An arginine on one of the target's helices is the landmark of this site, where charged side chains mix with aromatic and aliphatic ones. The target is a membrane-bound protein from Bastillevirus, possibly a single domain of it, and the binder is a 115-residue nanobody.

Target sequence: MFTLYTFTYGALCKHDFDDAKSALTFMVAGVDAGDFTPASLWERTPEGSRVVFNRKELRDIYIKS

Starting nanobody: EVQLVESGGGLVQTGDSLRLSCAASGSIFNIDSMAWFRQAPGKQRELVARVFDDGSTRYADFAKVRFTISRDTAKQTVYLQMSSLRPEDTAVYYCAVEWGDDDYWGQGTQVTVSS

The two are predicted to dock like this:
């Protein structure tokens, strides 16, 4: 499971996805709509959580998308 | 408190050019990105272009050829140079600034392109 964290007017929000591609598709659309800015993408497993993409990496993906 | 003031809008004819400006006021530094959005009546707001603090940019497909975003970091001002304007470019154009976790939006400037 993947969780995208975003900011809307300083408030941290989270969005859950089954895969990273769905999370990144949602991130690009939301930023282009002006709905939020991205913070980070996390993967959650039974063994724990890890950062998949930090803010800078999400920005780079957004720019190239 | 940050305030954004857009200017440069107006009524123009098809094929004309316009330059929009947006000045950010207040005691702010390290702005992460500055952007232009637009919204026509009855349509969803959409990105026109964004410029980041490292100079990288993103353009909407409709803007890639005809529009250029730039910023003057010393003046904390972002510009949108619009060329070859078409009636479908008619909209309110909004300046937006990303500063840390916060987003700031201007009041908008009307651009109207007549045939």
């Amino acid at each position: 499971m993947f969780t995208l964290y975003t900011f809307t007017y300083g408030a941290l929000c989270k969005h859950d996805f089954d895969d990273a591609k769905s999370a990144l598709t949602f991130m690009v659309a939301g930023v282009d709509a002006g709905d939020f800015t991205p913070a980070s993408l996390w993967e959650r497993t039974p063994e724990g959580s890890r950062v998949v993409f930090n803010r800078k990496e999400l920005r780079d993906i957004y720019i190239k998308s | 408190e940050v305030q954004l003031v857009e200017s440069g809008g107006g009524l123009v004819q098809t094929g004309d050019s316009l330059r929009l400006s947006c000045a950010a006021s207040g005691s702010i530094f390290n702005i992460d990105s500055m952007a232009w959005f637009r919204q026509a009546p009855g349509k969803q707001r959409e990105l026109v272009a964004r410029v980041f603090d490292d100079g990288s940019t993103r353009y909407a497909d409709f803007a890639k050829v005809r529009f250029t975003i730039s910023r003057d970091t010393a003046k904390q001002t972002v510009y949108l140079q619009m060329s070859s304007l078409r009636p479908e470019d008619t909209a309110v154009y909004y300046c937006a600034v990303e500063w840390g976790d916060d987003d700031y939006w201007g009041q908008g400037t009307q651009v109207t392109v007549s045939s």

Every structure and binding outcome here comes from computer modelling, not from measurement. Numbering runs sequentially along each chain and follows no antibody scheme.

At the start, that arginine, target Arg59, meets Phe52, Asp53 and Asp54 of the binder's CDR2 loop. The binder's framework lies against target residues 32 to 34, and its CDR3 reaches target Phe7, Tyr9, Gly10, Thr37 and Arg55. Each candidate is made from, and compared with, the best design so far, called the current lead.

## Position 56

Q: What does p.Ser56Arg do in CDR2?

A: It is predicted to be advantageous. Serine only grazes target Ile63, whereas arginine rests against it and forms a salt bridge with target Asp60. These gains seem to outweigh the nearby positive charge of target Arg59, and the candidate becomes the current lead.

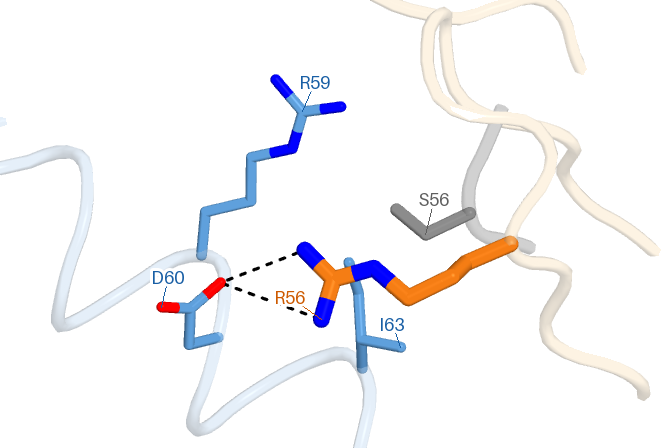
The p.Ser56Arg replacement, old side chain gray and new orange, with target Arg59, Asp60 and Ile63 in blue. Here and below, any dashes link polar atoms that lie close in one sampled model; the text goes by what most predictions agree on, which may be fewer bonds.

## Positions 102 and 103

Q: How does p.Asp102Tyr + p.Asp103Ile fare in CDR3?

A: This candidate is predicted to bind better. Tyrosine lies against target Tyr9 and Gly10, which aspartate hardly reached. Isoleucine trades a hydrogen bond with target Thr37 for packing against that residue and its neighbour Phe36. Less polar side chains may suit this patch, though neither replacement can be credited alone. Both are carried forward.

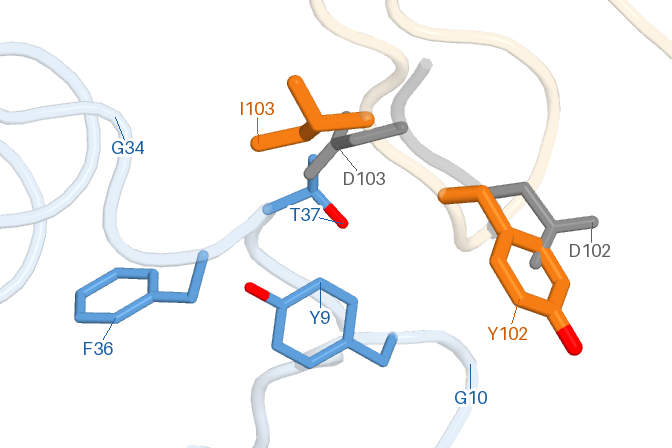
The p.Asp102Tyr + p.Asp103Ile pair with target Tyr9, Gly10, Phe36 and Thr37.

## Histidine at 58

Q: What follows from p.Arg58His in CDR2?

A: Binding is predicted to be far worse. Arginine forms a salt bridge with target Asp32, leans on target Tyr62, and hydrogen-bonds to the backbones and side chains of target Tyr62 and Ser65. The shorter, mostly neutral histidine keeps the tyrosine packing and finds the backbone of target Ile63, but loses the original polar network, the likely cause.

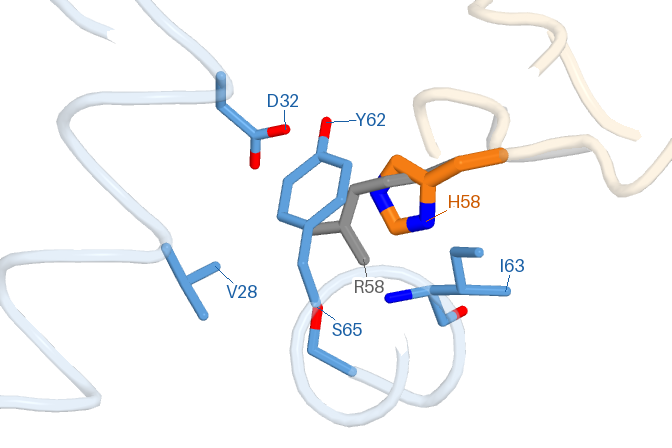
The p.Arg58His replacement among target Asp32, Tyr62, Ile63 and Ser65.

## Lysine at 102

Q: What is the effect of p.Tyr102Lys in CDR3?

A: It is predicted to be tolerated, with little change. Lysine stays against target Gly10 but gives up target Tyr9, suggesting that the aromatic contact contributes little. The current lead keeps its tyrosine.

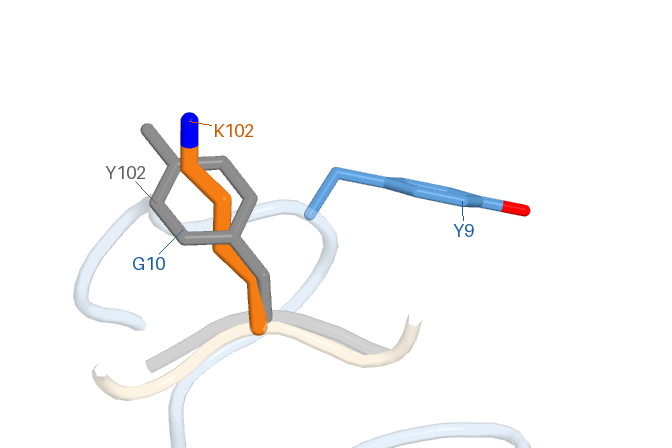
The p.Tyr102Lys replacement beside target Tyr9 and Gly10.

## Serine at 102

Q: And a small side chain there, p.Tyr102Ser?

A: Predicted binding is about the same. Serine only brushes target Tyr9 and Gly10, and binder Asp101 loses its backbone hydrogen bond with that glycine. Neither loss appears costly, but the replacement is not adopted.

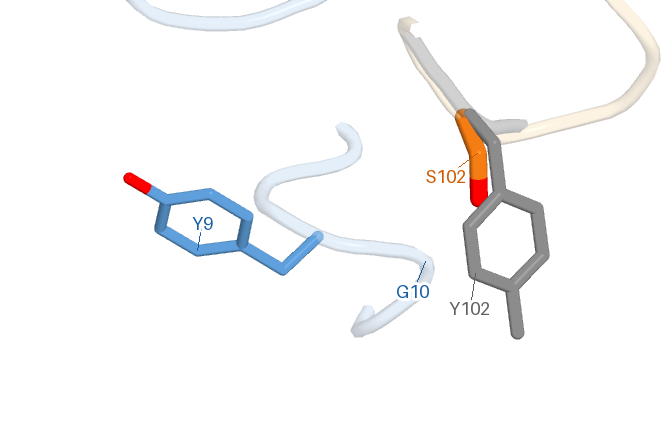
Target Tyr9 and Gly10 around p.Tyr102Ser.

## Positions 52 and 98

Q: What happens with p.Phe52Tyr + p.Glu98Arg, spanning CDR2 and CDR3?

A: The pair is predicted to be severely damaging. Tyrosine keeps contact with target Arg59 and Ile63 but loses target Tyr62. At binder position 98, a salt bridge to target Arg55 gives way to neighbouring positive charges. Hydrogen bonds to the backbones of target Val31 and Gly10 also disappear. Repulsion is a plausible cause, though the two replacements are not separated.

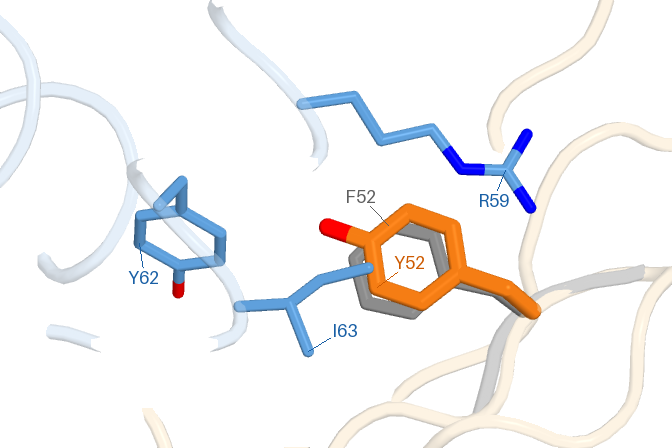
The p.Phe52Tyr replacement with target Arg59, Tyr62 and Ile63.

## Valine at 52

Q: How does p.Phe52Val compare with the current lead?

A: It is predicted to be tolerated, leaving binding essentially level. Valine retains target Ile63 but no longer reaches target Arg59 or Tyr62. Binder Asp53 and Asp54 lose their salt bridges to target Arg59, while binder Glu98 gains one, which may compensate. Phenylalanine stays.

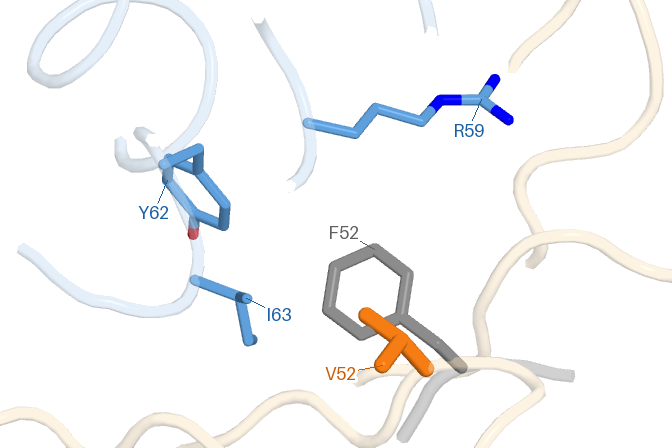
Target Arg59, Tyr62 and Ile63 around p.Phe52Val.

## Tyrosine at 58

Q: What does p.Arg58Tyr do in CDR2?

A: The candidate is predicted to bind far worse. It cannot be placed reliably on the target, so its contacts are unknown. A rigid, neutral ring presumably cannot reproduce arginine's pairing with target Asp32 and its spread of hydrogen bonds.

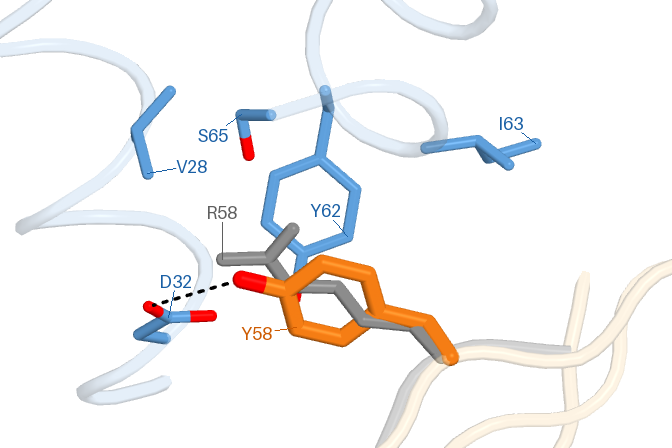
The p.Arg58Tyr replacement with target Asp32, Tyr62 and Ser65.

## Positions 32 and 58

Q: What comes of p.Asp32Trp + p.Arg58Met, in the binder's CDR1 and CDR2?

A: Together they are predicted to be highly damaging, and no dependable binding arrangement emerges. The binder's Asp32 only skimmed target Arg59, whereas its Arg58 held a polar network that methionine cannot supply. That loss is the likelier explanation, but the bulky tryptophan may contribute.

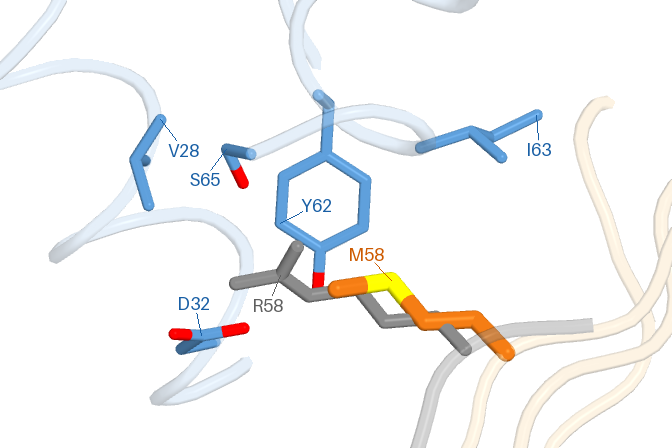
The p.Arg58Met replacement with target Asp32, Tyr62 and Ser65.

## Isoleucine at 102

Q: How does the branched side chain of p.Tyr102Ile fare in CDR3?

A: No appreciable change in binding is predicted. Contact with target Tyr9 and Gly10 becomes marginal, and binder Asp101 loses its backbone bond to the glycine, as it does with serine. The position appears permissive, and tyrosine remains.

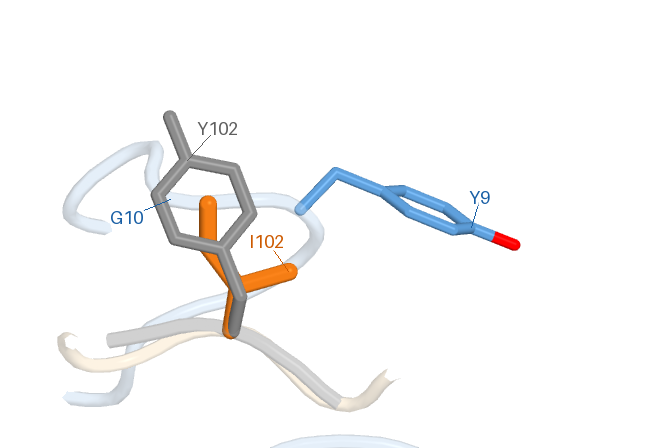
The p.Tyr102Ile replacement near target Tyr9 and Gly10.

## Positions 50 and 58

Q: What is the result of p.Arg50Met + p.Arg58Asn in CDR2?

A: Much worse binding is predicted, with the nanobody's placement left uncertain. Binder Arg50 had hydrogen-bonded to target Tyr62 and the backbone of target Val31. Methionine's side chain cannot donate such bonds, and asparagine lacks the reach and charge of binder Arg58. Either loss could matter.

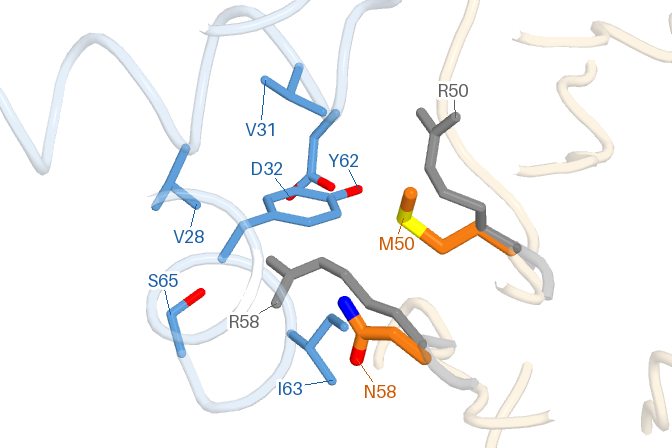
The p.Arg50Met + p.Arg58Asn variant laid onto the earlier design's pose, with target Val31, Asp32, Tyr62 and Ser65.

## Position 53

Q: What does the charge reversal p.Asp53Lys do in CDR2?

A: It is predicted to be damaging. Aspartate paired with target Arg59, while lysine finds no lasting partner. Binder Asp54 also loses its bridge to that arginine, and binder Glu98 gains one. The same exchange of bridges is tolerated with p.Phe52Val, so the added positive charge may be what makes the difference.

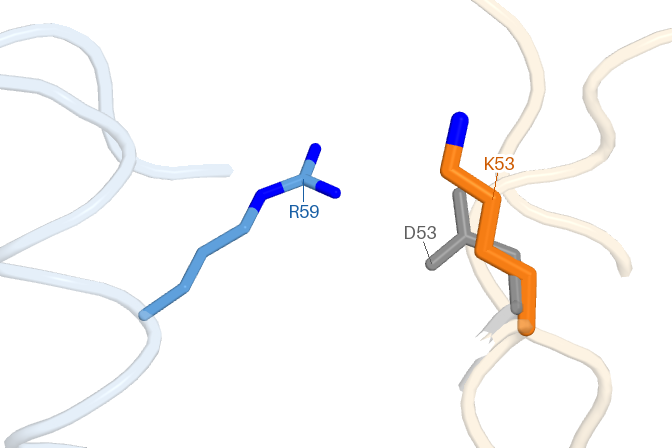
The p.Asp53Lys replacement beside target Arg59.

## Position 54

Q: What about p.Asp54Trp, next along the loop?

A: This candidate is predicted to bind much worse. Tryptophan lies against target Arg59 and Ile63, giving up the salt bridge to the arginine. Binder Asp32 picks up that pairing, while binder Arg45 loses its hydrogen bond to the backbone of target Gly34. The large ring may disturb the wider fit.

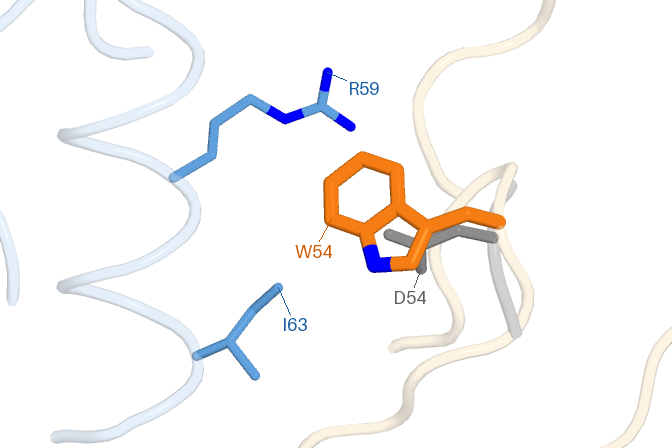
Target Arg59 and Ile63 with p.Asp54Trp.

## Position 100

Q: What happens when p.Gly100Phe adds a ring to CDR3?

A: Better binding is predicted. Glycine offered a backbone hydrogen bond to target Arg55. Phenylalanine settles against target Phe7 and Arg55, and its backbone bonds to target Thr37. Target Arg55 also switches its salt bridging from binder Glu98 and Asp101 to binder Asp32. The ring plausibly covers surface that glycine left bare, and this candidate becomes the current lead.

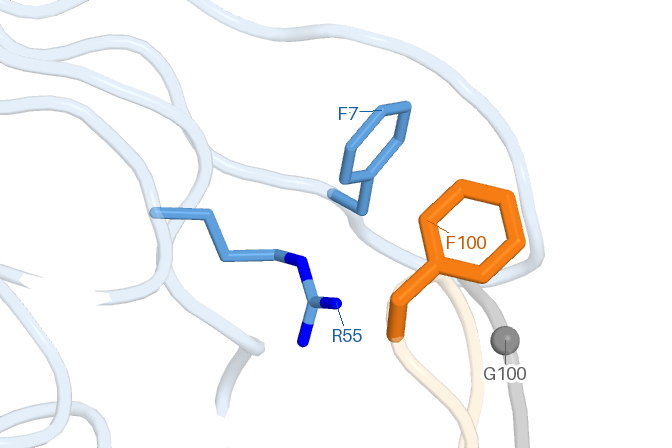
The p.Gly100Phe replacement with target Phe7 and Arg55.

## Positions 32 and 53

Q: How does the binder respond to p.Asp32Tyr + p.Asp53Gly in CDR1 and CDR2?

A: The combination is predicted to be strongly damaging. The aspartates had paired with target Arg55 and Arg59, respectively. Tyrosine scarcely reaches the first, and glycine holds no stable contact. Framework hydrogen bonds to the backbones of target Asp32 and Gly34 go too. Removing acidic partners from both arginines probably matters, though each replacement's share is unknown.

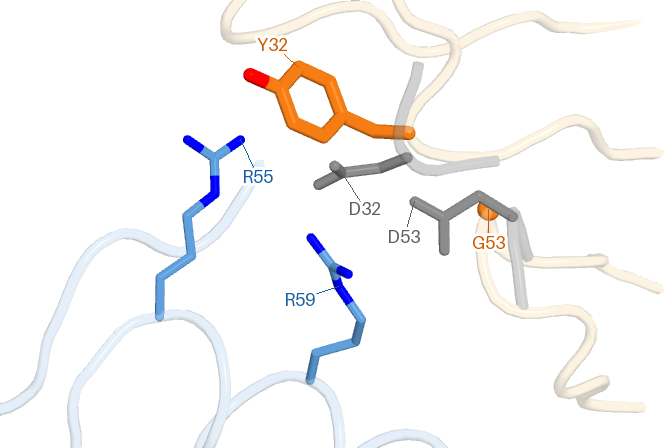
The p.Asp32Tyr + p.Asp53Gly pair with target Arg55 and Arg59.

## Positions 56 and 103

Q: What follows from p.Arg56Trp + p.Ile103Leu, in CDR2 and CDR3?

A: Predicted binding is far worse, and the modelled complex is too uncertain to interpret. Tryptophan cannot keep arginine's salt bridge with target Asp60, and leucine reshapes a side chain that sat against target Gly34 and Thr37. Neither can be singled out.

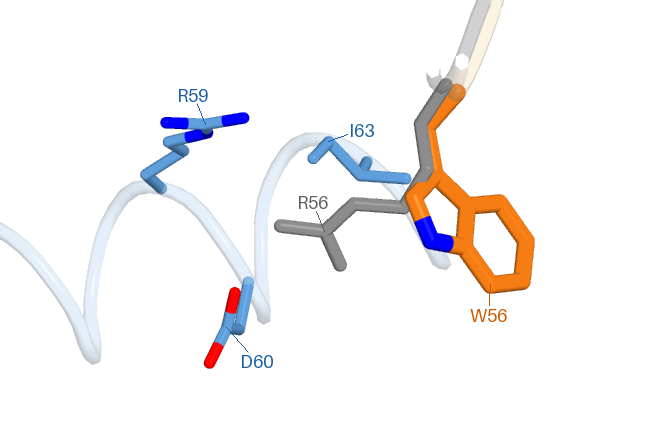
The p.Arg56Trp replacement with target Arg59, Asp60 and Ile63.

## Lysine at 56, threonine at 101

Q: How does p.Arg56Lys + p.Asp101Thr fare in those same loops?

A: It is predicted to bind worse. Lysine still touches target Ile63 but, despite its charge, misses target Asp60. Threonine preserves aspartate's contacts with target Phe7 and Gly10, yet neighbouring binder Phe100 loses its hold on target Phe7 and Thr37. The cost could arise in either loop.

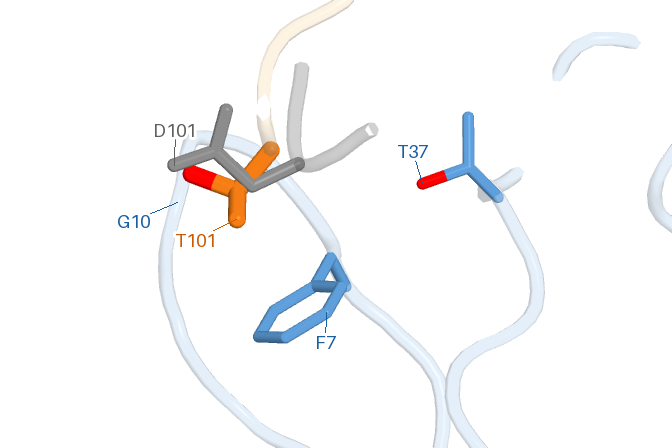
The p.Asp101Thr replacement with target Phe7, Gly10 and Thr37.

## Tryptophan at 56, methionine at 101

Q: What does p.Arg56Trp + p.Asp101Met do?

A: It is predicted to be very damaging. Tryptophan rests on target Ile63 with no bridge to target Asp60. Methionine keeps the contacts with target Phe7 and Gly10, but binder Phe100 again parts from target Phe7 and Thr37. Both candidates with tryptophan at 56 fare badly, which casts suspicion on it without isolating it.

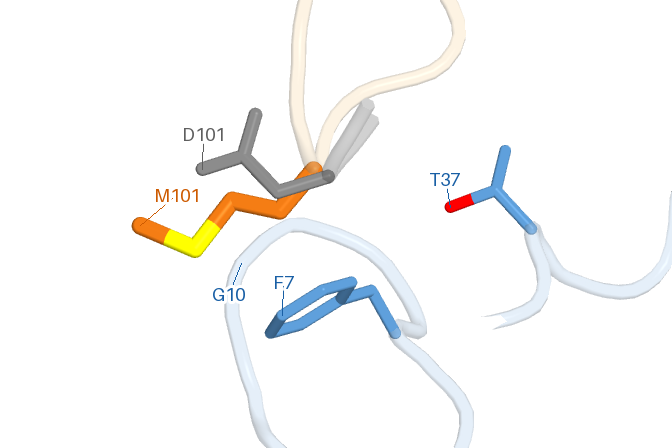
Target Phe7, Gly10 and Thr37 around p.Asp101Met.

## The resulting design

The best design overall carries p.Ser56Arg + p.Gly100Phe + p.Asp102Tyr + p.Asp103Ile. It is predicted to bind far better than the starting nanobody, and its interface is modelled with confidence.

Final nanobody: EVQLVESGGGLVQTGDSLRLSCAASGSIFNIDSMAWFRQAPGKQRELVARVFDDGRTRYADFAKVRFTISRDTAKQTVYLQMSSLRPEDTAVYYCAVEWFDYIYWGQGTQVTVSS

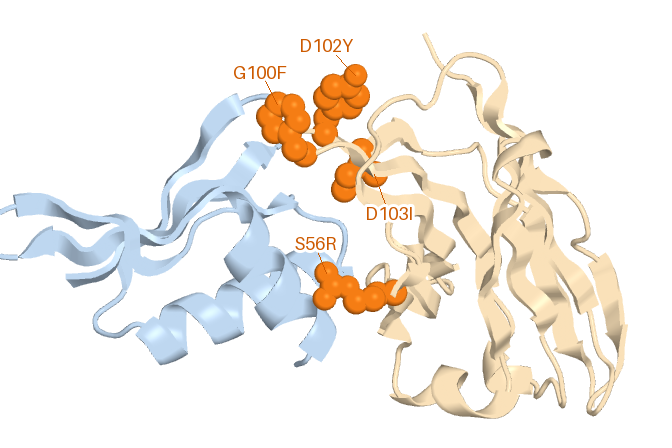
The whole final complex, target pale blue and binder pale orange, with side chains that differ from the start as orange spheres.

## What the target wants

The predictions favor arginine at binder position 58, where it links target Asp32, Tyr62 and Ser65. Every candidate lacking it is predicted to bind far worse. They also favor arginine at 56, reaching target Asp60, and acidic side chains at binder positions 32, 53 and 54, facing target Arg55 and Arg59, although position 32 is never tested alone. Binder Phe37, Arg45, Leu47 and Arg50 support the interface along target residues 31 to 35.

In CDR3, the predictions favor phenylalanine at 100, against target Phe7 and Arg55, and the tyrosine and isoleucine pair over aspartates at 102 and 103. There is room to vary, since binder position 102 accepts lysine, serine or isoleucine, and 52 accepts valine.

They disfavor lysine at binder position 53 and tryptophan at 54. On the weaker evidence of paired replacements, they also argue against tryptophan at 56 and against a positive charge at 98, close to target Arg55.